The target is a DUF6378 domain-containing protein.

Target sequence: MTDGADILTEAHHLITGPRQAEYSHPFDDYYKVKELFYQMTGIMLTVKQAVTFMVCVKMARLSTNLENDVWKRDTVVDAAGYLGCLAMVHEHSDQRLRDLRRIDADLE

Starting minibinder sequence: SEKRPLQKSVERKGIDFEKLLEYLNPGEQKVARDFYNNAPDSATPFDLLVVMGEAPADSAMRGHQ

Structure prediction before any mutation:
Amino acid sequence: MTDGADILTEAHHLITGPRQAEYSHPFDDYYKVKELFYQMTGIMLTVKQAVTFMVCVKMARLSTNLENDVWKRDTVVDAAGYLGCLAMVHEHSDQRLRDLRRIDADLE
Amino acid sequence: SEKRPLQKSVERKGIDFEKLLEYLNPGEQKVARDFYNNAPDSATPFDLLVVMGEAPADSAMRGHQ
């Protein structure tokens, strides 16, 4: 397995570690990020946008590290992990919308 | 004692740092306070936002290990 694949495997392990059946904890933490962002900027992000903000933070940090001839493998792993979290938050939101649409269909 | 540049910048924006801490757990609060009190003179309110958001975001990703 190449080092690139190893990084993706590590990110996978971070976001799928010893998780319980309930996944509300990752959403709750990114909810904190969006709330902090609002309080400091006046701009209300969605939870998905808050995760995206964290990806951007990792990319900016990586860019600075590269300018200084520093390879921060952990930053790359974390960025990949946040992208995985973005997908999970998106699926969480889509499942809620699908459930609401199913309820409406059942009532008709 | 004397307020540091980050603390002055945060106050000029009308941001109540102690109110921000209410979103965080005790461990996250310690990280935020350490940064708020000891950040380099070049640090901005944006850097504080990053620090305060990064702690819970990293916990979400890693805290299930």

All structures and binding effects described here are computed predictions, and none has been measured.

What happens when the binder's alanine 57 is changed to methionine? The replacement is predicted to destabilize the complex severely. Ala57, in the binder's fourth helix, nestles against the target's Tyr30, Met54 and Tyr82. Methionine keeps these neighbors and reaches Val33 and Val51, but the added contact may reflect crowding in a space suited to a short side chain. The starting design remains the reference.

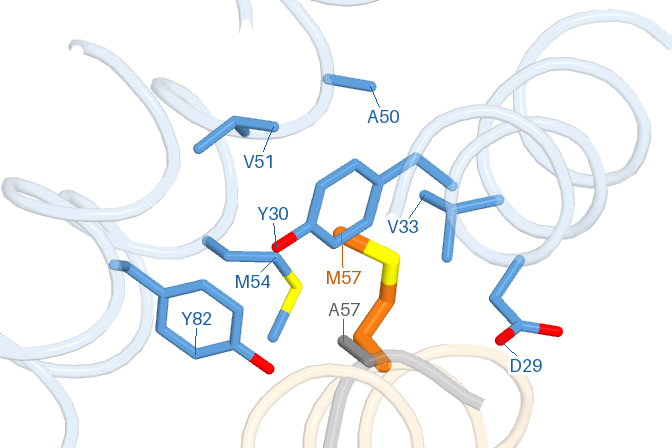
Alanine 57 to methionine near the target's Tyr30, Met54 and Tyr82, with the old side chain gray, the new one orange and target residues blue. Each close-up shows one of several predicted models, with close polar atoms joined by dashes; a bond that most other predictions lack is treated as absent in the text.

How does the binder fare with proline 45 to glutamate and arginine 62 to phenylalanine? It ranks far worse, and its position on the target becomes uncertain. In the reference, Pro45 grazes the target's Met40, while Arg62 lies against Leu14 and forms a salt bridge with Asp78. Phenylalanine cannot make that bridge, and glutamate would bring charge toward a nonpolar residue. Either could be responsible.

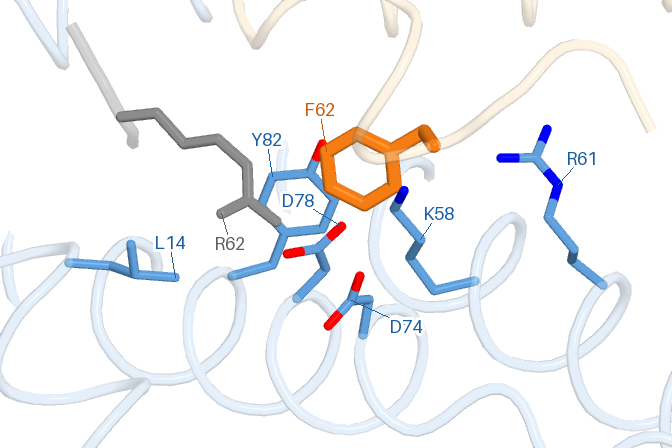
Arginine 62 to phenylalanine, overlaid on the earlier pose, near the target's Leu14 and Asp78.

What does proline 56 to leucine do? It is predicted to stabilize the complex. Pro56, in the fourth helix, rests on the target's Asp29, whereas leucine settles against Lys32 and Val33. Leucine offers more hydrophobic surface and restores the backbone hydrogen bond donor that proline lacks, which may outweigh the lost salt bridge between binder Glu28 and target Lys32. This design becomes the reference.

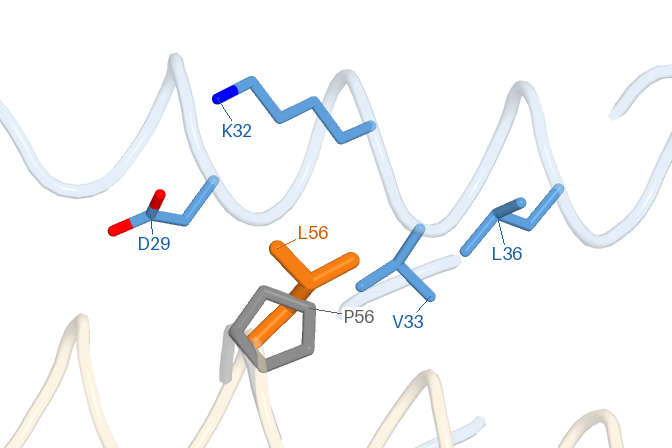
Proline 56 to leucine, with the target's Asp29, Lys32, Val33 and Leu36.

What comes of proline 45 to valine together with serine 59 to arginine? The pair is predicted to be helpful. Val45 makes fuller contact with the target's Met40 than proline does. Ser59 only brushes the target's Asp29, but arginine is long and positive and forms a salt bridge with it, despite the like charge of Lys32 nearby. Binder Tyr23 also gains contact with target Lys32, and binder Leu56 with target Leu36. This trial cannot divide the credit, and both replacements join Leu56 in the reference.

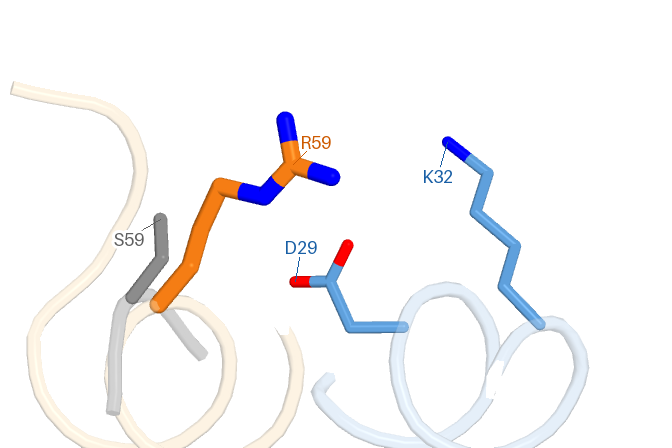
Serine 59 to arginine, with the target's Asp29 and Lys32.

Does histidine 64 to asparagine make a difference? It is predicted to be harmless, with no gain to carry forward. His64, in the binder's tail, touches the target's Tyr23 and hydrogen bonds to Ser24 and Asp29, while asparagine merely skims Gln20. Such bonds may be worth little at a chain end, where water can readily substitute.

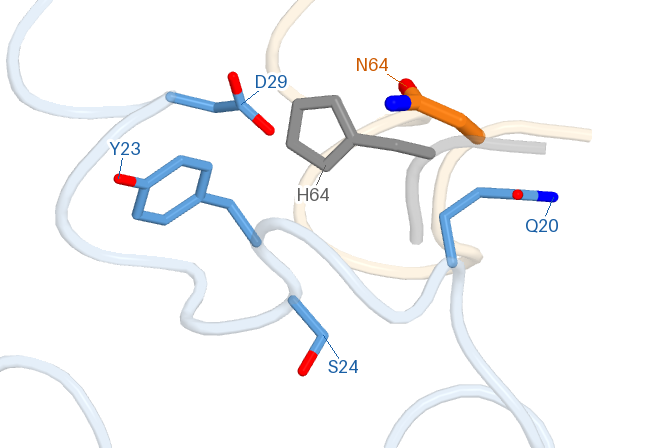
Histidine 64 to asparagine, with the target's Gln20, Tyr23, Ser24 and Asp29.

How does alanine 57 to methionine do in the updated reference? It ranks worse. Methionine again extends past alanine's partners to the target's Val33 and Val51, and now binder Ala60 loses its packing against target Asp29. The long side chain may be nudging this part of the helix out of place.

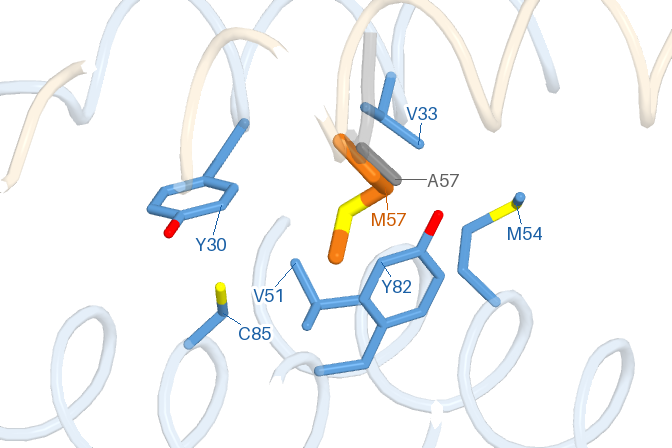
Alanine 57 to methionine, with the target's Tyr30, Val33, Val51, Met54 and Tyr82.

What follows from methionine 61 to phenylalanine plus histidine 64 to arginine? The combination is predicted to be harmful. Met61, late in the fourth helix, fits among the target's Leu14, Asp78, Gly81, Tyr82 and Cys85. Phenylalanine gains Ile15 of the target but loses Cys85, and Arg64 finds no lasting partner. A rigid ring may fit less well than a flexible chain, though the two effects are entangled here.

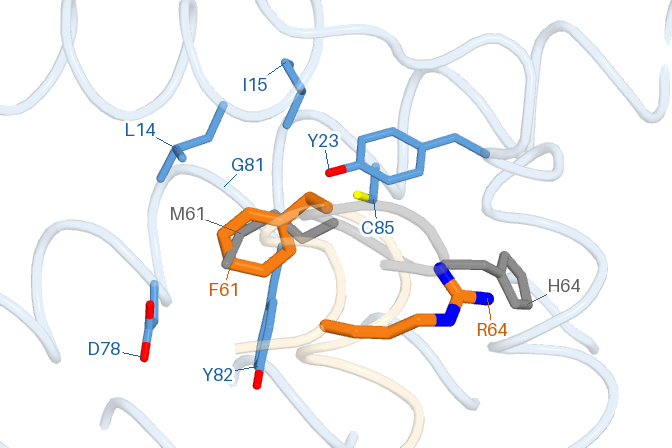
Methionine 61 to phenylalanine and histidine 64 to arginine, with the target's Leu14, Ile15, Tyr23, Tyr82 and Cys85.

What about lysine 13 to serine? The design ranks about the same, and the reference is unchanged. Position 13 is in the binder's first helix, and neither side chain consistently reaches the target, which probably explains the indifference.

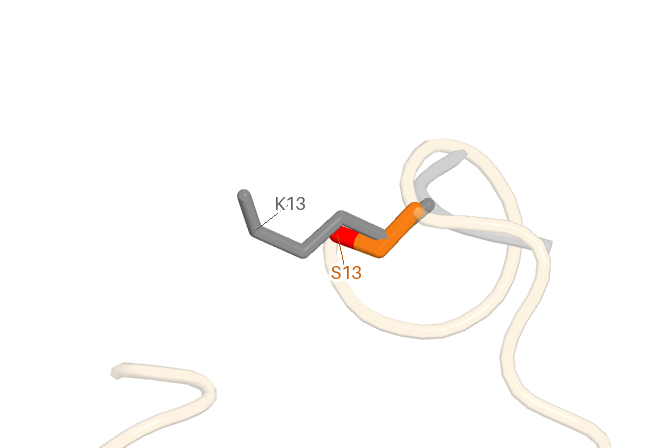
Lysine 13 to serine, with no target residue near enough to draw.

What is the effect of glycine 63 to threonine? It is predicted to destabilize the complex. Gly63, just past the fourth helix, lightly touches the target's Gln20, while threonine leans on Gly17. The contacts do not explain the loss. Possibly the tail needs a backbone shape that glycine adopts easily and a branched residue does not.

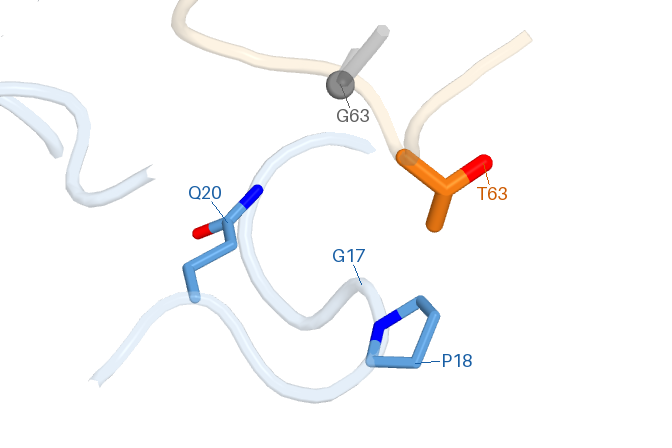
Glycine 63 to threonine, with the target's Gly17, Pro18 and Gln20.

Where do lysine 13 to serine and valine 45 to proline leave the design? It ranks level with the reference, which is retained. Ser13 still has no regular partner, and the restored proline only grazes the target's Met40. Since the serine is neutral alone, valine appears dispensable, suggesting that Arg59 supplies most of the gain from their joint introduction.

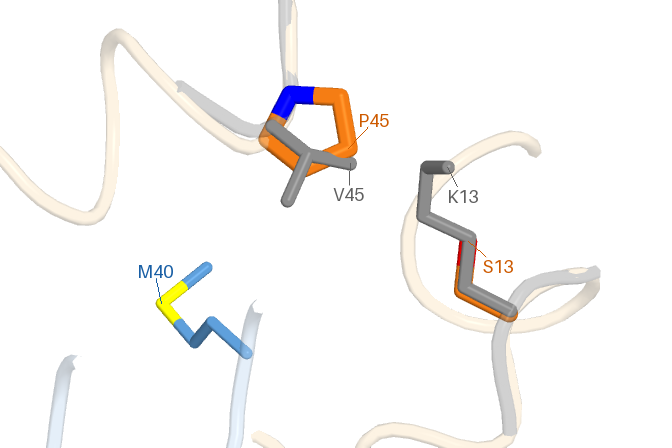
Valine 45 to proline and lysine 13 to serine, with the target's Met40.

How does the complex respond to phenylalanine 46 to methionine and methionine 52 to tryptophan? The pair is predicted to be very harmful, and no reliable binding arrangement emerges. In the reference's fourth helix, Phe46 meets the target's Phe53 and Met52 meets Leu36. Losing the contact between aromatic rings could matter, as could forcing in a bulky tryptophan, but neither is tested alone.

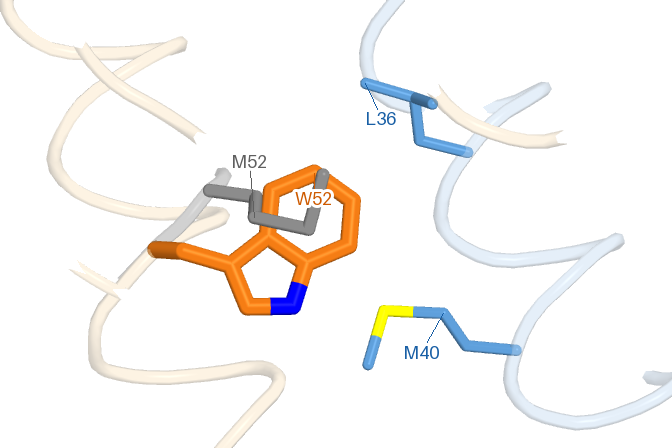
Methionine 52 to tryptophan, with the target's Leu36 and Met40.

And valine 45 to proline with histidine 64 to asparagine? Together they are predicted to be harmless, though no improvement on the reference. Pro45 loosens the contact with the target's Met40, while Asn64 gives up histidine's hydrogen bonds and just brushes the target's Tyr23. As in the earlier trials, neither set of contacts seems essential.

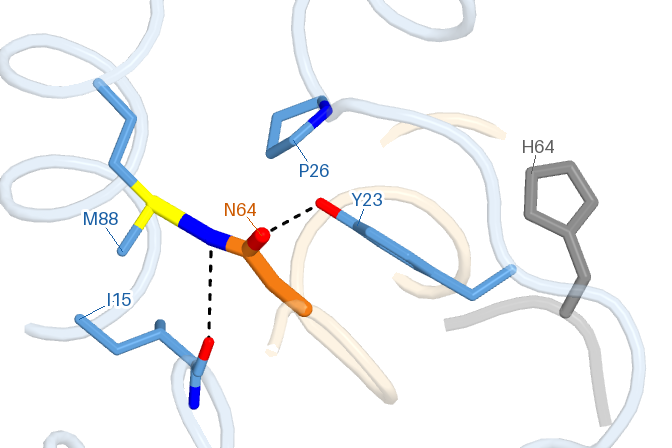
Histidine 64 to asparagine, with the old binder overlaid on the new pose, near the target's Tyr23 and Pro26.

What results from isoleucine 15 to leucine and alanine 60 to leucine? The design ranks far worse. Position 15, in a binder loop, touches the target's Met40 either way. Ala60, in the fourth helix, sits against the target's Pro26, Asp29 and Tyr30, with backbone hydrogen bonds to Gln20 and Asp29. Leu60 loses Pro26 and trades those bonds for one to Arg19. Farther away, binder Leu20 leaves target Leu36 and Gln39. Bulk at position 60 may shift the binder, although the loop replacement could contribute.

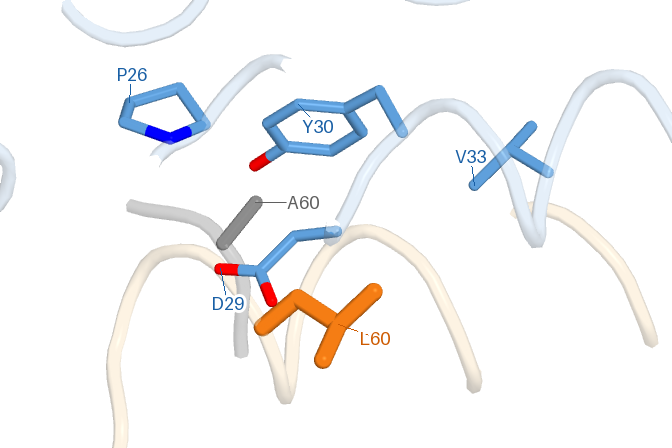
Alanine 60 to leucine, with the target's Pro26, Asp29, Tyr30 and Val33.

How do arginine 59 to lysine and glycine 63 to threonine perform? They are predicted to destabilize the complex. Lysine preserves the salt bridge to the target's Asp29 without arginine's close approach to Lys32, and Thr63 skims Leu14, Gly17 and Pro18. The threonine ranks worse alone and could account for this result, so the lysine's effect remains uncertain.

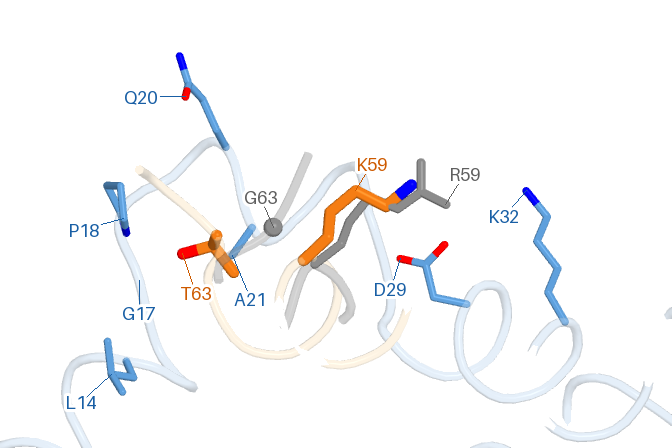
Glycine 63 to threonine and arginine 59 to lysine, with the target's Leu14, Gly17, Pro18, Asp29 and Lys32.

What does the trial of alanine 57 to valine show? This replacement is predicted to be harmless, and the reference keeps alanine. Valine holds on to the target's Tyr30 and Tyr82 but not Met54. Nearby, binder Asp58 gains a salt bridge to target Lys58, while binder Leu56 loses target Leu36. The site seems to accept a compact branched side chain more readily than methionine's long one.

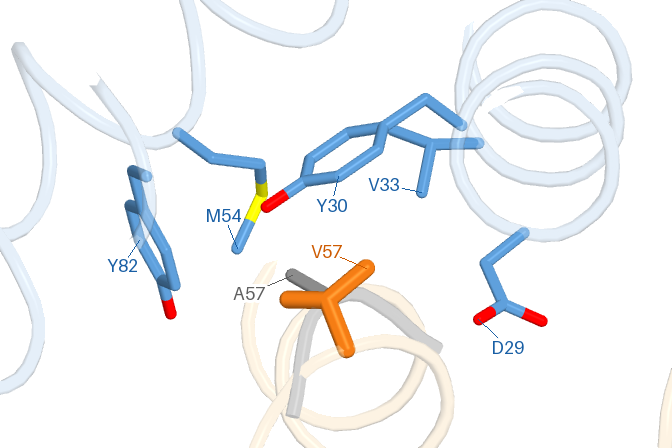
Alanine 57 to valine, with the target's Tyr30, Val33, Met54 and Tyr82.

What if methionine 61 to alanine accompanies histidine 64 to arginine? The design ranks worse. Of methionine's partners on the target, alanine retains only Tyr82. Arg64 again fails to settle on the target, and binder Leu49 loses target Phe53. An underfilled pocket at position 61 is a plausible cause, but the arginine may share the blame.

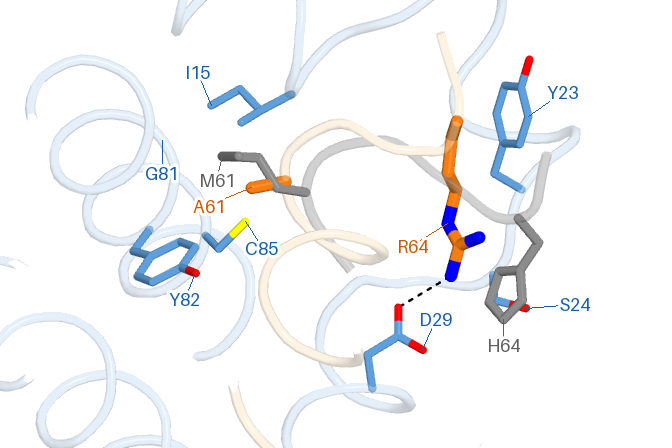
Methionine 61 to alanine and histidine 64 to arginine, with the target's Tyr23, Gly81, Tyr82 and Cys85.

How does methionine 61 to phenylalanine fare by itself? It is predicted to be harmful. The ring reaches the target's Ile15 and keeps Leu14, Asp78 and Tyr82, but gives up Gly81 and Cys85. Phenylalanine is thus costly even without Arg64, suggesting that this pocket rewards methionine's shape and flexibility as well as its nonpolar character.

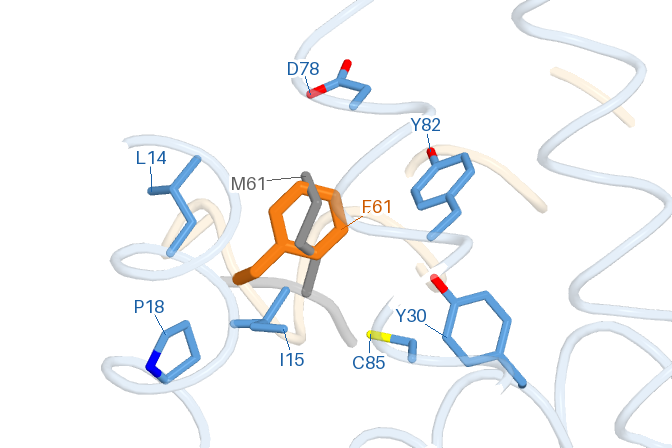
Methionine 61 to phenylalanine, with the target's Leu14, Ile15, Asp78, Tyr82 and Cys85.

What do leucine 49 to tyrosine and alanine 57 to valine bring? They are predicted to destabilize the complex greatly. Leu49, in the fourth helix, occupies a hydrophobic patch formed by the target's Leu36, Phe37, Met40 and Phe53. Tyrosine keeps these contacts and hydrogen bonds to the backbone of Val33, while Val57 touches the same target residues as alanine. Because valine is tolerated alone, tyrosine is the likelier cause, perhaps through its bulk and the cost of burying a hydroxyl group.

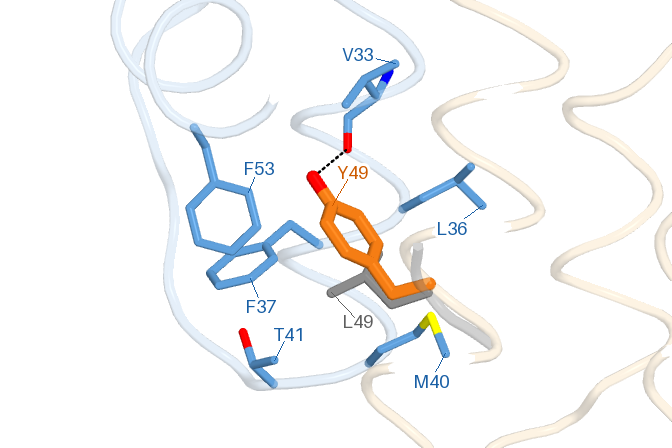
Leucine 49 to tyrosine, with the target's Val33, Leu36, Phe37, Met40 and Phe53.

What happens with alanine 60 to glutamate? It ranks worse. Glutamate reaches the target's Phe27 and forms new hydrogen bonds to the target backbone, but places its negative charge beside Asp29. Like leucine here, it loses Pro26 and the backbone bond to Gln20, and binder Met61 also slips away from target Leu14. Excess size could explain both results, with charge repulsion adding to glutamate's cost.

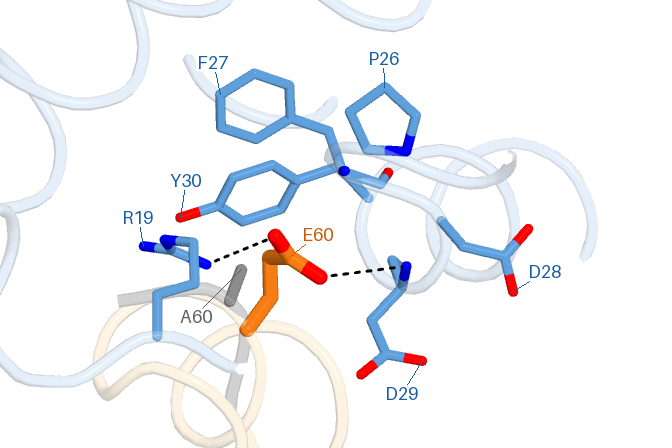
Alanine 60 to glutamate, with the target's Arg19, Pro26, Phe27, Asp29 and Tyr30.

Which design is best overall? It is the reference carrying proline 45 to valine, proline 56 to leucine and serine 59 to arginine. It ranks far better than the starting design, and its interface is modelled with confidence.

Final sequence: SEKRPLQKSVERKGIDFEKLLEYLNPGEQKVARDFYNNAPDSATVFDLLVVMGEALADRAMRGHQ

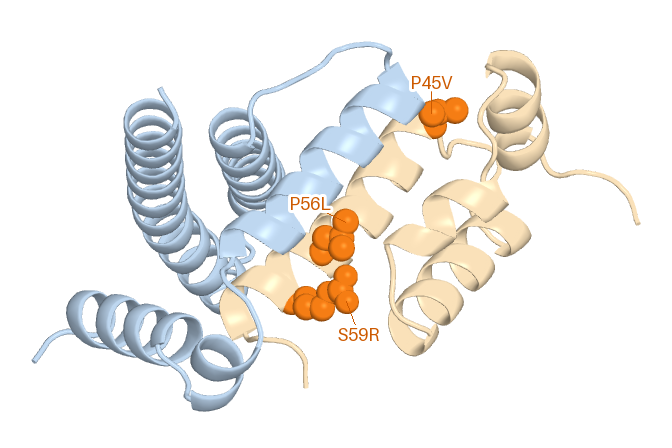
The final complex, with the target pale blue, the binder pale orange and the side chains that differ from the start as orange spheres.

So what does this target want from a binder? The predictions favor an interface carried mainly by the binder's fourth helix, with nonpolar side chains matched in size to their sites. Leu49 covers the target's Leu36, Phe37, Met40 and Phe53, flanked by Phe46 and Met52, with support from Ile15, Leu20 and Tyr23 elsewhere in the binder. Leucine at position 56 suits the target's Lys32, Val33 and Leu36. Position 57 does best with alanine or valine, position 60 with alanine, and position 61 with flexible methionine beside the target's Tyr82 and Cys85.

Among charged contacts, the predictions favor a positive side chain at position 59 facing the target's Asp29. The best design also pairs binder Arg62 with target Asp78, and binder Glu54 with target Lys58 and Arg61, though neither pairing is tested in isolation. Glycine is preferred at position 63, while serine at 13, proline at 45 and asparagine at 64 are tolerated.

The predictions argue against methionine at 57, glutamate at 60, phenylalanine at 61 and threonine at 63, and probably against tyrosine at 49 and leucine at 60. Several of these add contacts or hydrogen bonds and still rank worse, so a close fit appears to matter more than a longer reach.